# Designing a minibinder against a DUF4369 domain protein from Butyricimonas

The target is a DUF4369 domain-containing protein from Butyricimonas, and the sequence modelled here may be only one domain of it. The binder is a small helical protein of 81 residues. The structures and the outcomes of all the trials below are computational predictions, not measurements, and no experiment has yet tested whether any of these designs binds.

Target sequence: MKTSIKSFVVLISCGLFACQPGKQIIQGETGNLNTNKMYLCEVVSDYWKSHRAVDSVDVIDGKFMFELENVQPELYFLGDSPNHGGYFFLDGKRIKVQPEKVTEEEILWKVEGSSLDQKYRAFMEQWDEATFKQITDSLDTLFFQARDAGNREEMARIKEESIYYYDEGRARSAALVKEVLEKNKEEFYKLKYCSTVVYMV

Starting design: MKTDEEKAKEAANAFFPFFSRVSQKIIRESMDEGDYREAIKEVALLVALSGLDPGYFVRGALKEAKAEDDDDDWDFLDFLD

In silico complex, binder last:
Amino acid sequence: MKTSIKSFVVLISCGLFACQPGKQIIQGETGNLNTNKMYLCEVVSDYWKSHRAVDSVDVIDGKFMFELENVQPELYFLGDSPNHGGYFFLDGKRIKVQPEKVTEEEILWKVEGSSLDQKYRAFMEQWDEATFKQITDSLDTLFFQARDAGNREEMARIKEESIYYYDEGRARSAALVKEVLEKNKEEFYKLKYCSTVVYMV
Amino acid sequence: MKTDEEKAKEAANAFFPFFSRVSQKIIRESMDEGDYREAIKEVALLVALSGLDPGYFVRGALKEAKAEDDDDDWDFLDFLD
């Protein structure tokens, strides 16, 4: 008898909080990043540009928080600069981020509280595998090191290996995009996910 | 006649999603410093490295950049011949 009254009150309270509009919070940890500031950036349409910082916050004791209002579910970039960070979908009221992996090129965020980000991350794992990202990152690094050293023989050797992974990666990623578009053509938030996938291609 | 900046933007936008994150960072750094001739060469080298076809308009921009530069990086780029 006693449990049914408490359960009813909890359900009403939870529904009320779920209906609050406009306020969004991103809570994060820097982990091993050595920075005093974090930047939230809009993703710009020109691929070659640095992202546009739209907010920045101080890092205090390895933690940071952004408070936002009326932000649409979009892909954003979060980093210790507009050039070093990682992408995530801002789709939720309370989003937690922490660095899963940090390299010189990017930060991979572990994100909680965004359902679109979960779909996006699952897609990006498939994309990275399909495009041989780990191998091509390594081969490109070695290629530019060989170029800086003036080693044309090594550049040619790396090119012969790289062409295979790039050719196969293009074929596999094209098939992946086609599958995503076919499976998601009928829902609006899935269209947002699809448009982000097409934008990445 | 397109400027080096216009050529670099055109070349980068055509291929950037196909390049690795390492290469994207390298090109972006050149573009941010205004070294558009270097950005063009970096794109051209990566097109060659990845086996891509530059297409008519990007090939024209690369040939114009090659004609204005005697750097031996262009010798690596046999798809311009």

In the starting model, the binder lay across a mostly helical face of the target. Its first two helices gathered around the target's W48: K9, A12, N13, F16, R28 and M31 all touched that tryptophan. P17 packed on the neighboring Y47. At the turn between these helices, S20 and V22 met the target's acidic D137, and S20 also hydrogen-bonded to D140.

Helix 3 crossed a more mixed patch. L45, L46 and L49 packed against the target's F143 and F144, while E38 formed a salt bridge with R147. Near the binder's end, F76 packed on F143, M155, A156 and K159, and the acidic D72, D73 and D78 paired with basic target residues. This design served as the baseline going into the first trial.

## Trial 1: K9E

The swap was K9E, in helix 1, and the modelled interface was essentially unchanged. The binder's K9 had packed on the target's W48, and E9 did the same. Lysine and glutamate carry opposite charges, so the sign of the charge probably matters little here as long as the side chain still covers the tryptophan. The baseline stayed as it was.

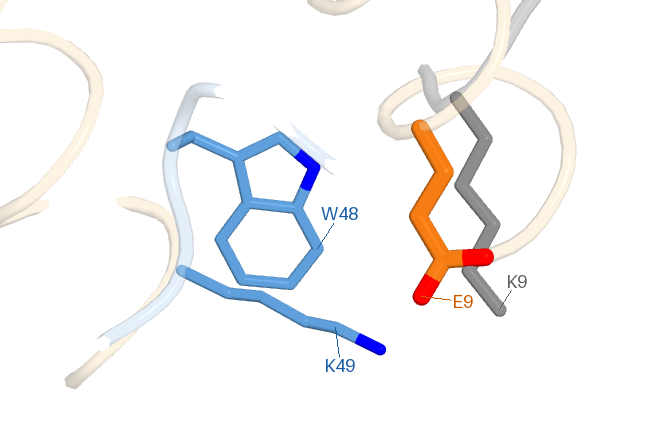
Close-up of K9E, with the old side chain in gray, the new one in orange and the target's W48 and K49 in blue. These views use one predicted model apiece and draw its polar contacts as dashes; the discussion ignores those that don't recur across predictions.

## Trial 2: E42D

The swap was E42D, in helix 3, and the predicted effect was negative. In the baseline, E42 made only slight contact with the target's F144 and R147. D42 gained a salt bridge with R147, and the binder's K41 no longer sat close to that arginine, which had put two positive charges near each other. Both changes look favorable on paper, so the contacts do not explain the poorer result. E42 was kept.

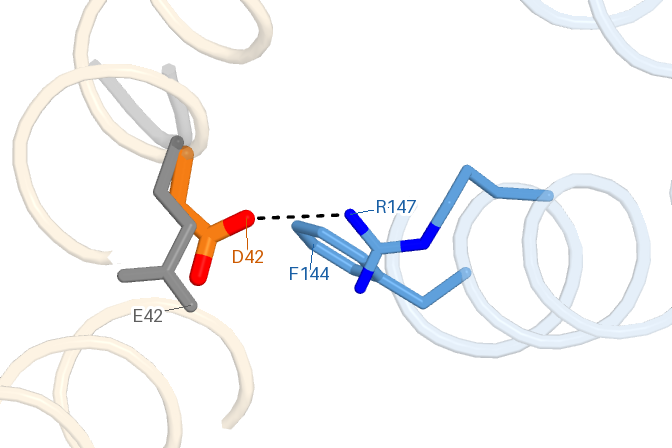
Close-up of E42D beside the target's F144 and R147.

## Trial 3: N13D

The swap was N13D, in helix 1, and it left the prediction about where it was. N13 had hydrogen-bonded through its side chain to the backbone of the target's Y47 and also to W48. D13 kept the bond to W48 but lost the one to Y47, while the binder's R21 came to pack on the target's E106. Aspartate is close to asparagine in size and still polar, which may be why the exchange cost so little. The baseline did not change.

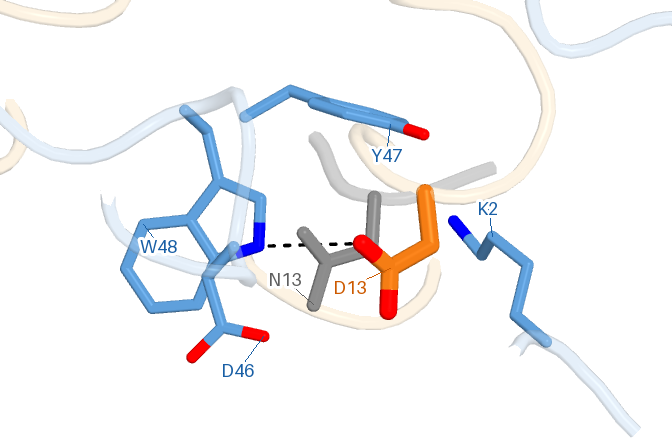
Close-up of N13D, with the target's K2, D46, Y47 and W48 drawn.

## Trial 4: P17R and R21K

Two swaps were made together, P17R at the end of helix 1 and R21K at the start of helix 2. The modelled interface deteriorated severely. Before the change, P17 packed on the target's Y47, and R21 made a hydrogen bond from its own backbone to D137. Afterwards the model could not settle the binder on the target, so there are no new contacts to interpret. R21K keeps a positive charge whereas P17R puts a long, charged side chain in place of a compact one, so the second looks the more disruptive, though this trial cannot separate them. Neither was carried forward.

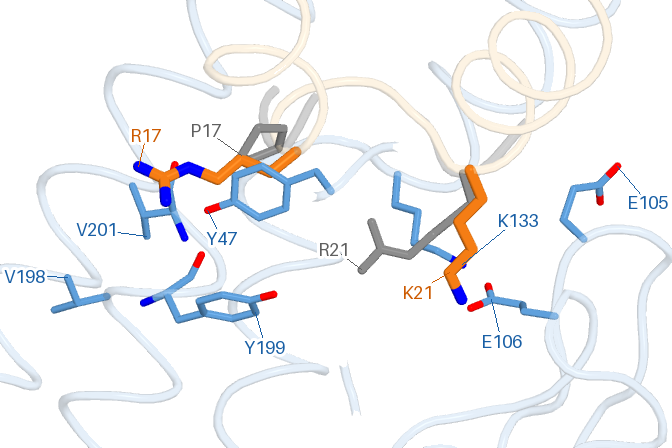
Close-up of P17R and R21K, laid onto the earlier design's pose, with the target's Y47, E105, E106, K133, V198, Y199 and V201 drawn.

## Trial 5: R28A and E38Y

This pair joined R28A in helix 2 with E38Y in helix 3, and the predicted effect was negative. R28 had packed on the target's W48 and K49, and its side chain had hydrogen-bonded to the backbone of Y47 and K49. A28 still touched W48 but made none of those bonds.

At the other position, E38 had formed a salt bridge with the target's R147, and Y38 found no lasting partner. The binder's N13 also lost its bond to the backbone of Y47, and K9 drew near the like-charged K49. The loss of polar and charged pairing probably hurt, but the share owed to each swap is unknown. The baseline kept both original residues.

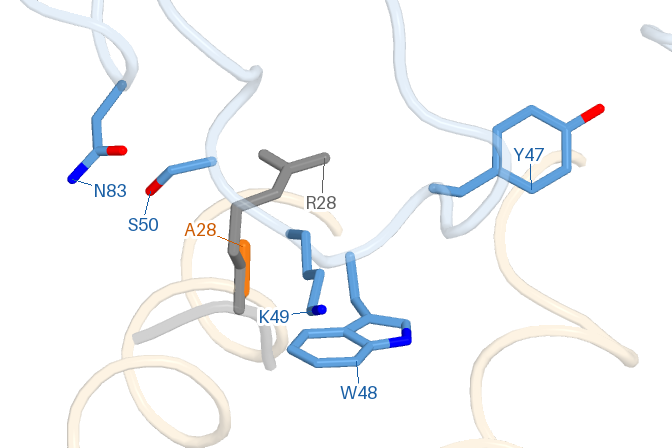
Close-up of R28A, with the target's Y47, W48, K49, S50 and N83 drawn.

## Trial 6: K9L and V22R

K9L in helix 1 was combined with V22R in helix 2, and the pair came out neutral. L9 packed on the target's W48 just as K9 had. V22 had packed on the target's E105 and D137; R22 packed on E105 and T141 and formed a salt bridge with E105.

Farther away, the binder's L49 gained a backbone-to-backbone hydrogen bond with I163, while D73 lost its salt bridge with R152. Gains and losses may simply have offset one another. The design went on without either swap.

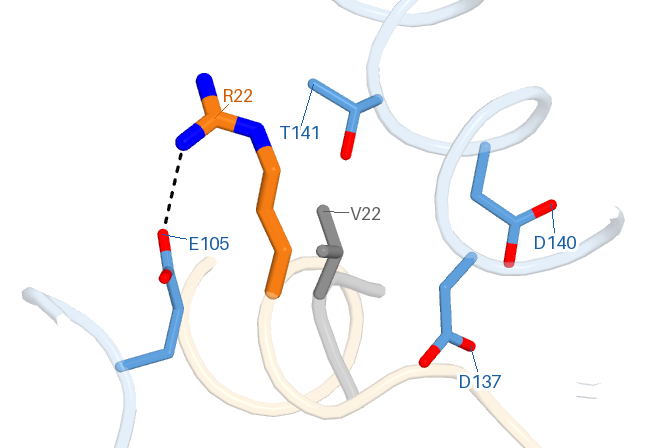
Close-up of V22R, with the target's E105, D137, D140 and T141 drawn.

## Trial 7: E38Q

The swap was E38Q, in helix 3, and the modelled interface deteriorated. The binder's E38 had held a salt bridge with the target's R147, whereas Q38 made only marginal contact with it. Glutamine is nearly the same size as glutamate but has no charge, so the missing negative charge is the likely reason. That reading also fits the uncharged tyrosine tried here in trial 5. E38 stayed in the baseline.

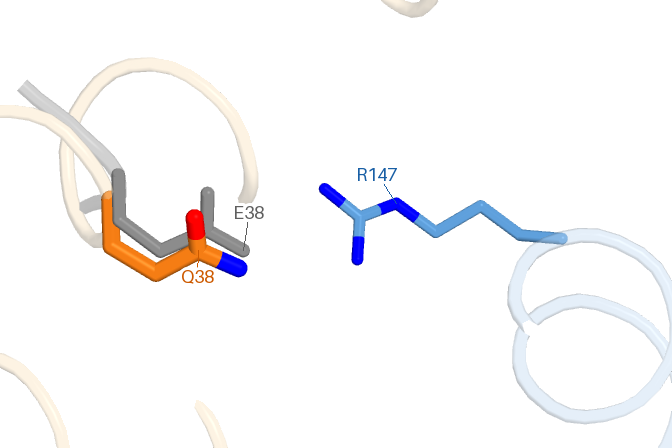
Close-up of E38Q beside the target's R147.

## Trial 8: P17W and F76V

P17W in helix 1 was tried together with F76V in helix 5, and the predicted effect was strongly negative. P17 had packed on the target's Y47, and F76 on F143, M155, A156 and K159. With both swaps in place, the model gave no dependable position for the binder. One side chain had become much larger and the other smaller, and either could have upset the fit. The baseline was left alone.

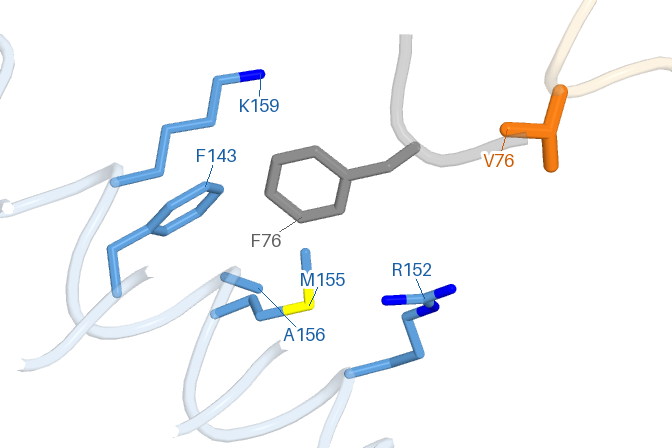
Close-up of F76V, laid onto the earlier design's pose, with the target's F143, R152, M155, A156 and K159 drawn.

## Trial 9: P17W

The swap was P17W alone, and the modelled interface again deteriorated badly. The packing of P17 on the target's Y47 was replaced by a binder with no reliable placement. Tryptophan by itself was therefore enough to undo the predicted complex, probably because it is too bulky for this spot, an explanation that would also suit the long arginine of trial 4. The separate effect of F76V remains unknown. P17 was retained.

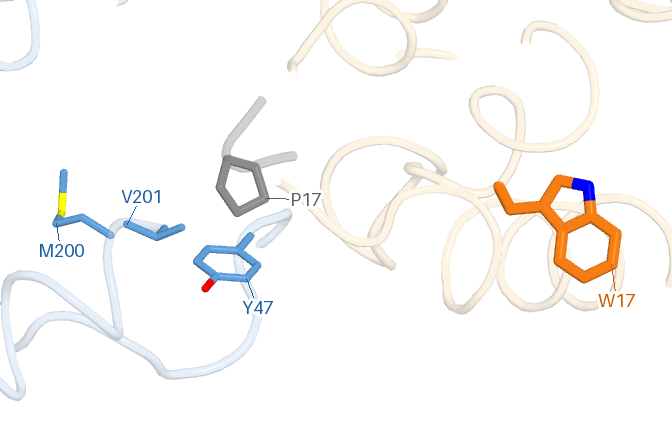
Close-up of P17W, laid onto the earlier design's pose, with the target's Y47, M200 and V201 drawn.

## Trial 10: R28D and L45F

R28D in helix 2 and L45F in helix 3 were introduced together, and the prediction fell sharply. R28 had packed on the target's W48 and K49 and bonded to the backbone of Y47 and K49, while L45 had packed on F143 and R147. The altered binder could not be placed with any assurance. Aspartate is shorter than arginine and may not reach the same partners, but the bulkier phenylalanine could equally be at fault. Both original residues stayed.

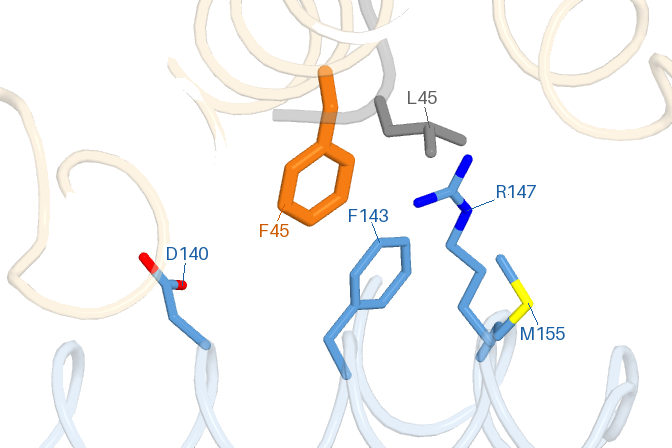
Close-up of L45F, laid onto the earlier design's pose, with the target's D140, F143, R147 and M155 drawn.

## Trial 11: V22Y

The swap was V22Y, in helix 2, and the modelled interface improved. V22 had packed on the target's E105 and D137; Y22 packed on T141 instead. Nearby, the binder's R21 gained a side-chain hydrogen bond to the backbone of E105 and packed on E106, and K25 formed a salt bridge with E104.

There were losses too: N13 gave up its bond to the backbone of Y47, S20 its bond to D140, and L49 its contact with I158. A plausible reason for the net gain is tyrosine's broad aromatic surface, which neither valine nor the arginine of trial 6 offers. V22Y was carried forward, and the design containing it became the new baseline.

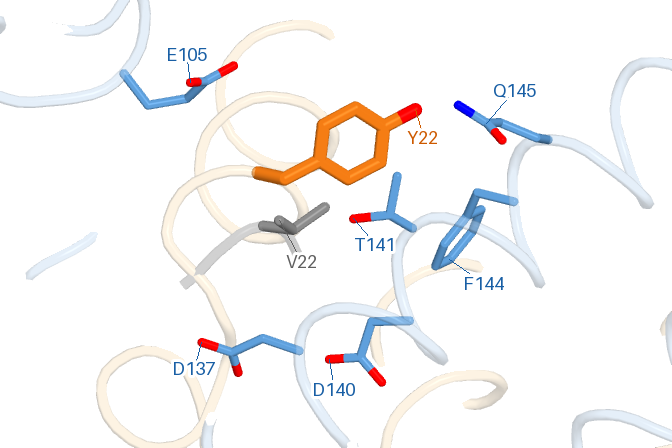
Close-up of V22Y, with the target's E105, D137, D140, T141, F144 and Q145 drawn.

## Trial 12: S20H

The swap was S20H, in the loop between helices 1 and 2, and its predicted effect was negative. S20 had packed on the target's D137. H20 packed on K133 and hydrogen-bonded to T136, but the surroundings shifted: the binder's R21 lost its bond to the backbone of E105, K25 lost its salt bridge with E104, and L46 lost contact with D140. Histidine is much larger than serine, and making room for it may have disturbed these neighbors. S20 remained.

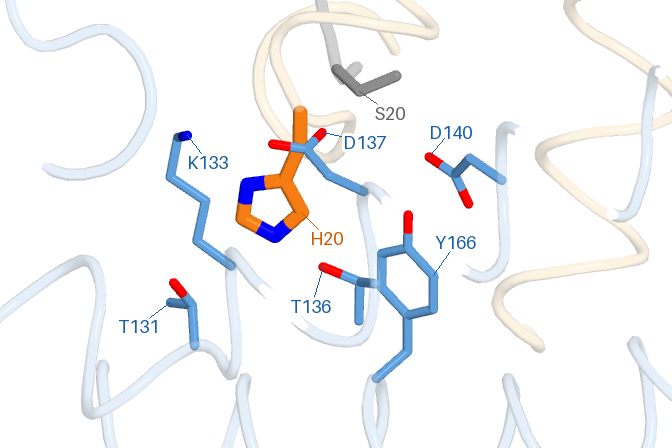
Close-up of S20H, with the target's T131, K133, T136, D137, D140 and Y166 drawn.

## Trial 13: F18W

The swap was F18W, in helix 1, and the prediction barely moved. F18 had packed on the target's T196, V197, V198 and Y199, whereas W18 packed on Y199 and M200. The binder's N13 regained its bond to the backbone of Y47, and L49 packed on D140. The position seems not to depend on one exact set of partners. F18 stayed in the baseline.

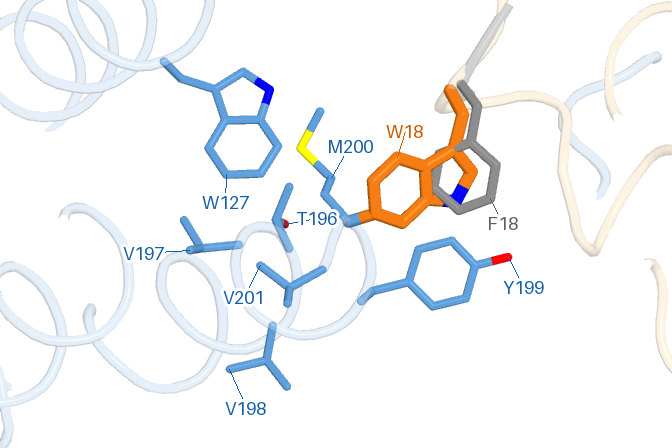
Close-up of F18W, with the target's W127, T196, V197, V198, Y199, M200 and V201 drawn.

## Trial 14: K9R

The swap was K9R, in helix 1, with no meaningful change in the modelled interface. R9 packed on the target's W48, as K9 had. N13 recovered its bond to the backbone of Y47, and L49 packed on D140, yet neither moved the overall prediction. Arginine preserves both the positive charge and the cover over the tryptophan, so a neutral result is unsurprising. K9 was kept.

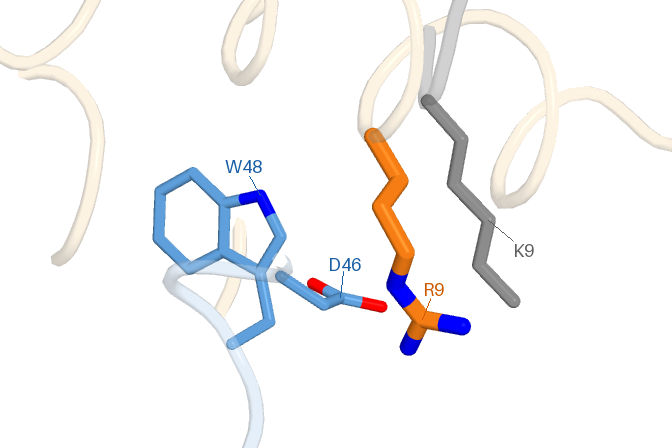
Close-up of K9R, with the target's D46 and W48 drawn.

## Trial 15: F18T

The swap was F18T, in helix 1, and it too was neutral. The broad packing of F18 on the target's T196, V197, V198 and Y199 shrank to a faint contact between T18 and T196. N13 again bonded to the backbone of Y47, while L45 lost its packing on F144. The greasy contact made by F18 was probably contributing little to predicted binding. The baseline was unchanged.

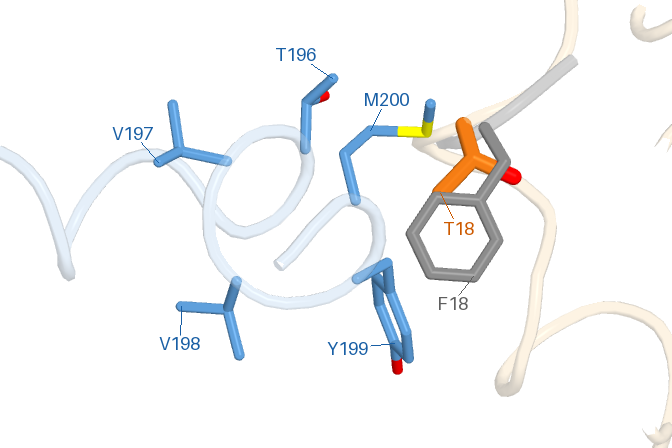
Close-up of F18T, with the target's T196, V197, V198, Y199 and M200 drawn.

## Trial 16: K41D and F76W

K41D in helix 3 was paired with F76W in helix 5, and the modelled interface deteriorated severely. K41 had sat near the like-charged R147 of the target; D41 made no lasting contact. F76 had packed on R152, M155 and A156 and hydrogen-bonded from its backbone to K159, but W76 only grazed R152.

The binder's E42 did gain a salt bridge with R147, while D73 lost its own with the same residue. Tryptophan may be too large for the place F76 occupies, although the two swaps cannot be told apart. Neither entered the baseline.

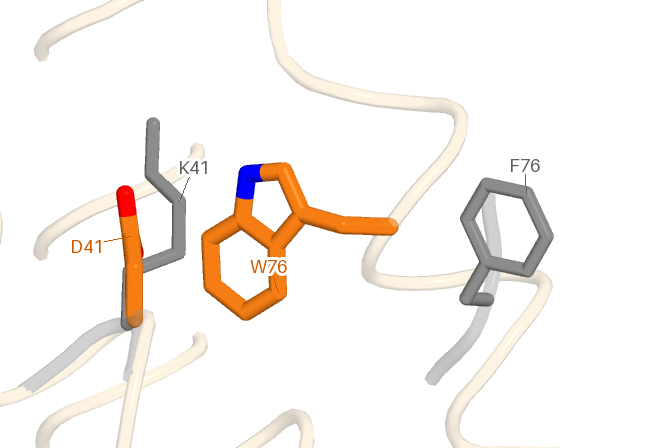
Close-up of K41D and F76W, with the old binder laid onto the new pose and no target residue close enough to be drawn.

## Trial 17: A14L and F18R

A14L and F18R, both in helix 1, were made together, and the predicted effect was positive. A14 had only brushed the target's Y199, and L14 only brushed V197. R18 changed far more. In place of F18's packing on T196, V197, V198 and Y199, it formed a salt bridge with D137, side-chain hydrogen bonds to T136, Y166, Y199 and the backbone of T131, and a backbone hydrogen bond to K133. It also packed on Y166, S195 and V198, despite lying near the like-charged K133.

Elsewhere, F15 came to pack on V197 and V198, but K25 and D78 lost their salt bridges with E104 and K159. Arginine's positive charge suits D137 in a way that the uncharged tryptophan and threonine could not, though A14L was never tested alone and may have contributed. Both swaps were carried forward into a new baseline.

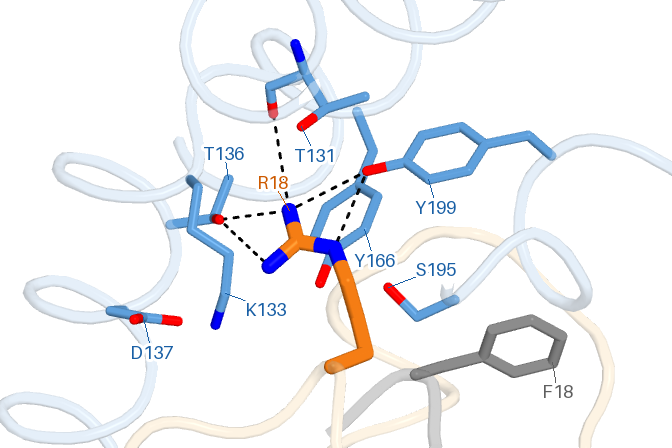
Close-up of F18R, with the target's T131, K133, T136, D137, Y166, S195 and Y199 drawn.

## The final design

The best design overall was the one from trial 17, carrying A14L, F18R and V22Y. Its predicted interface was far better than that of the starting design.

Final design: MKTDEEKAKEAANLFFPRFSRYSQKIIRESMDEGDYREAIKEVALLVALSGLDPGYFVRGALKEAKAEDDDDDWDFLDFLD

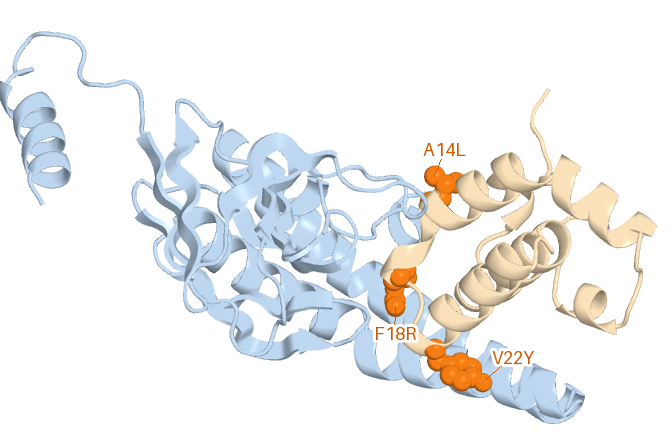
The whole final complex, with the target in pale blue, the binder in pale orange and the side chains that differ from the start as orange spheres.

## What this target wants from a binder

The predictions favor a binder that covers the target's W48 and Y47 with its first two helices. Position 9 needs only a side chain that can lie on W48: lysine, glutamate and arginine served about equally, and leucine did so alongside V22R. Position 13 accepted asparagine or aspartate. Position 17 was far stricter. The compact proline should stay, since tryptophan alone was very damaging and arginine failed in company with R21K.

Around the target's D137 and T141, the predictions favor a small serine at position 20 over histidine, and an aromatic tyrosine at position 22 over valine. Arginine at position 18 looks well matched to acidic D137 and its polar neighbors, with the caution that it arrived together with A14L. Tryptophan and threonine there made little difference.

Against the target's R147, position 38 should carry a negative charge, as the loss with glutamine shows most clearly. Glutamate was also preferred to aspartate at position 42, for reasons the contacts leave open.

R28, K41, L45 and F76 are best left alone for now: every change tried at them came in a pair that did worse, so their individual importance is unsettled. The leucines at 46 and 49 pack on the target's helical face in the final model but were never varied, so their value is presumed, not tested.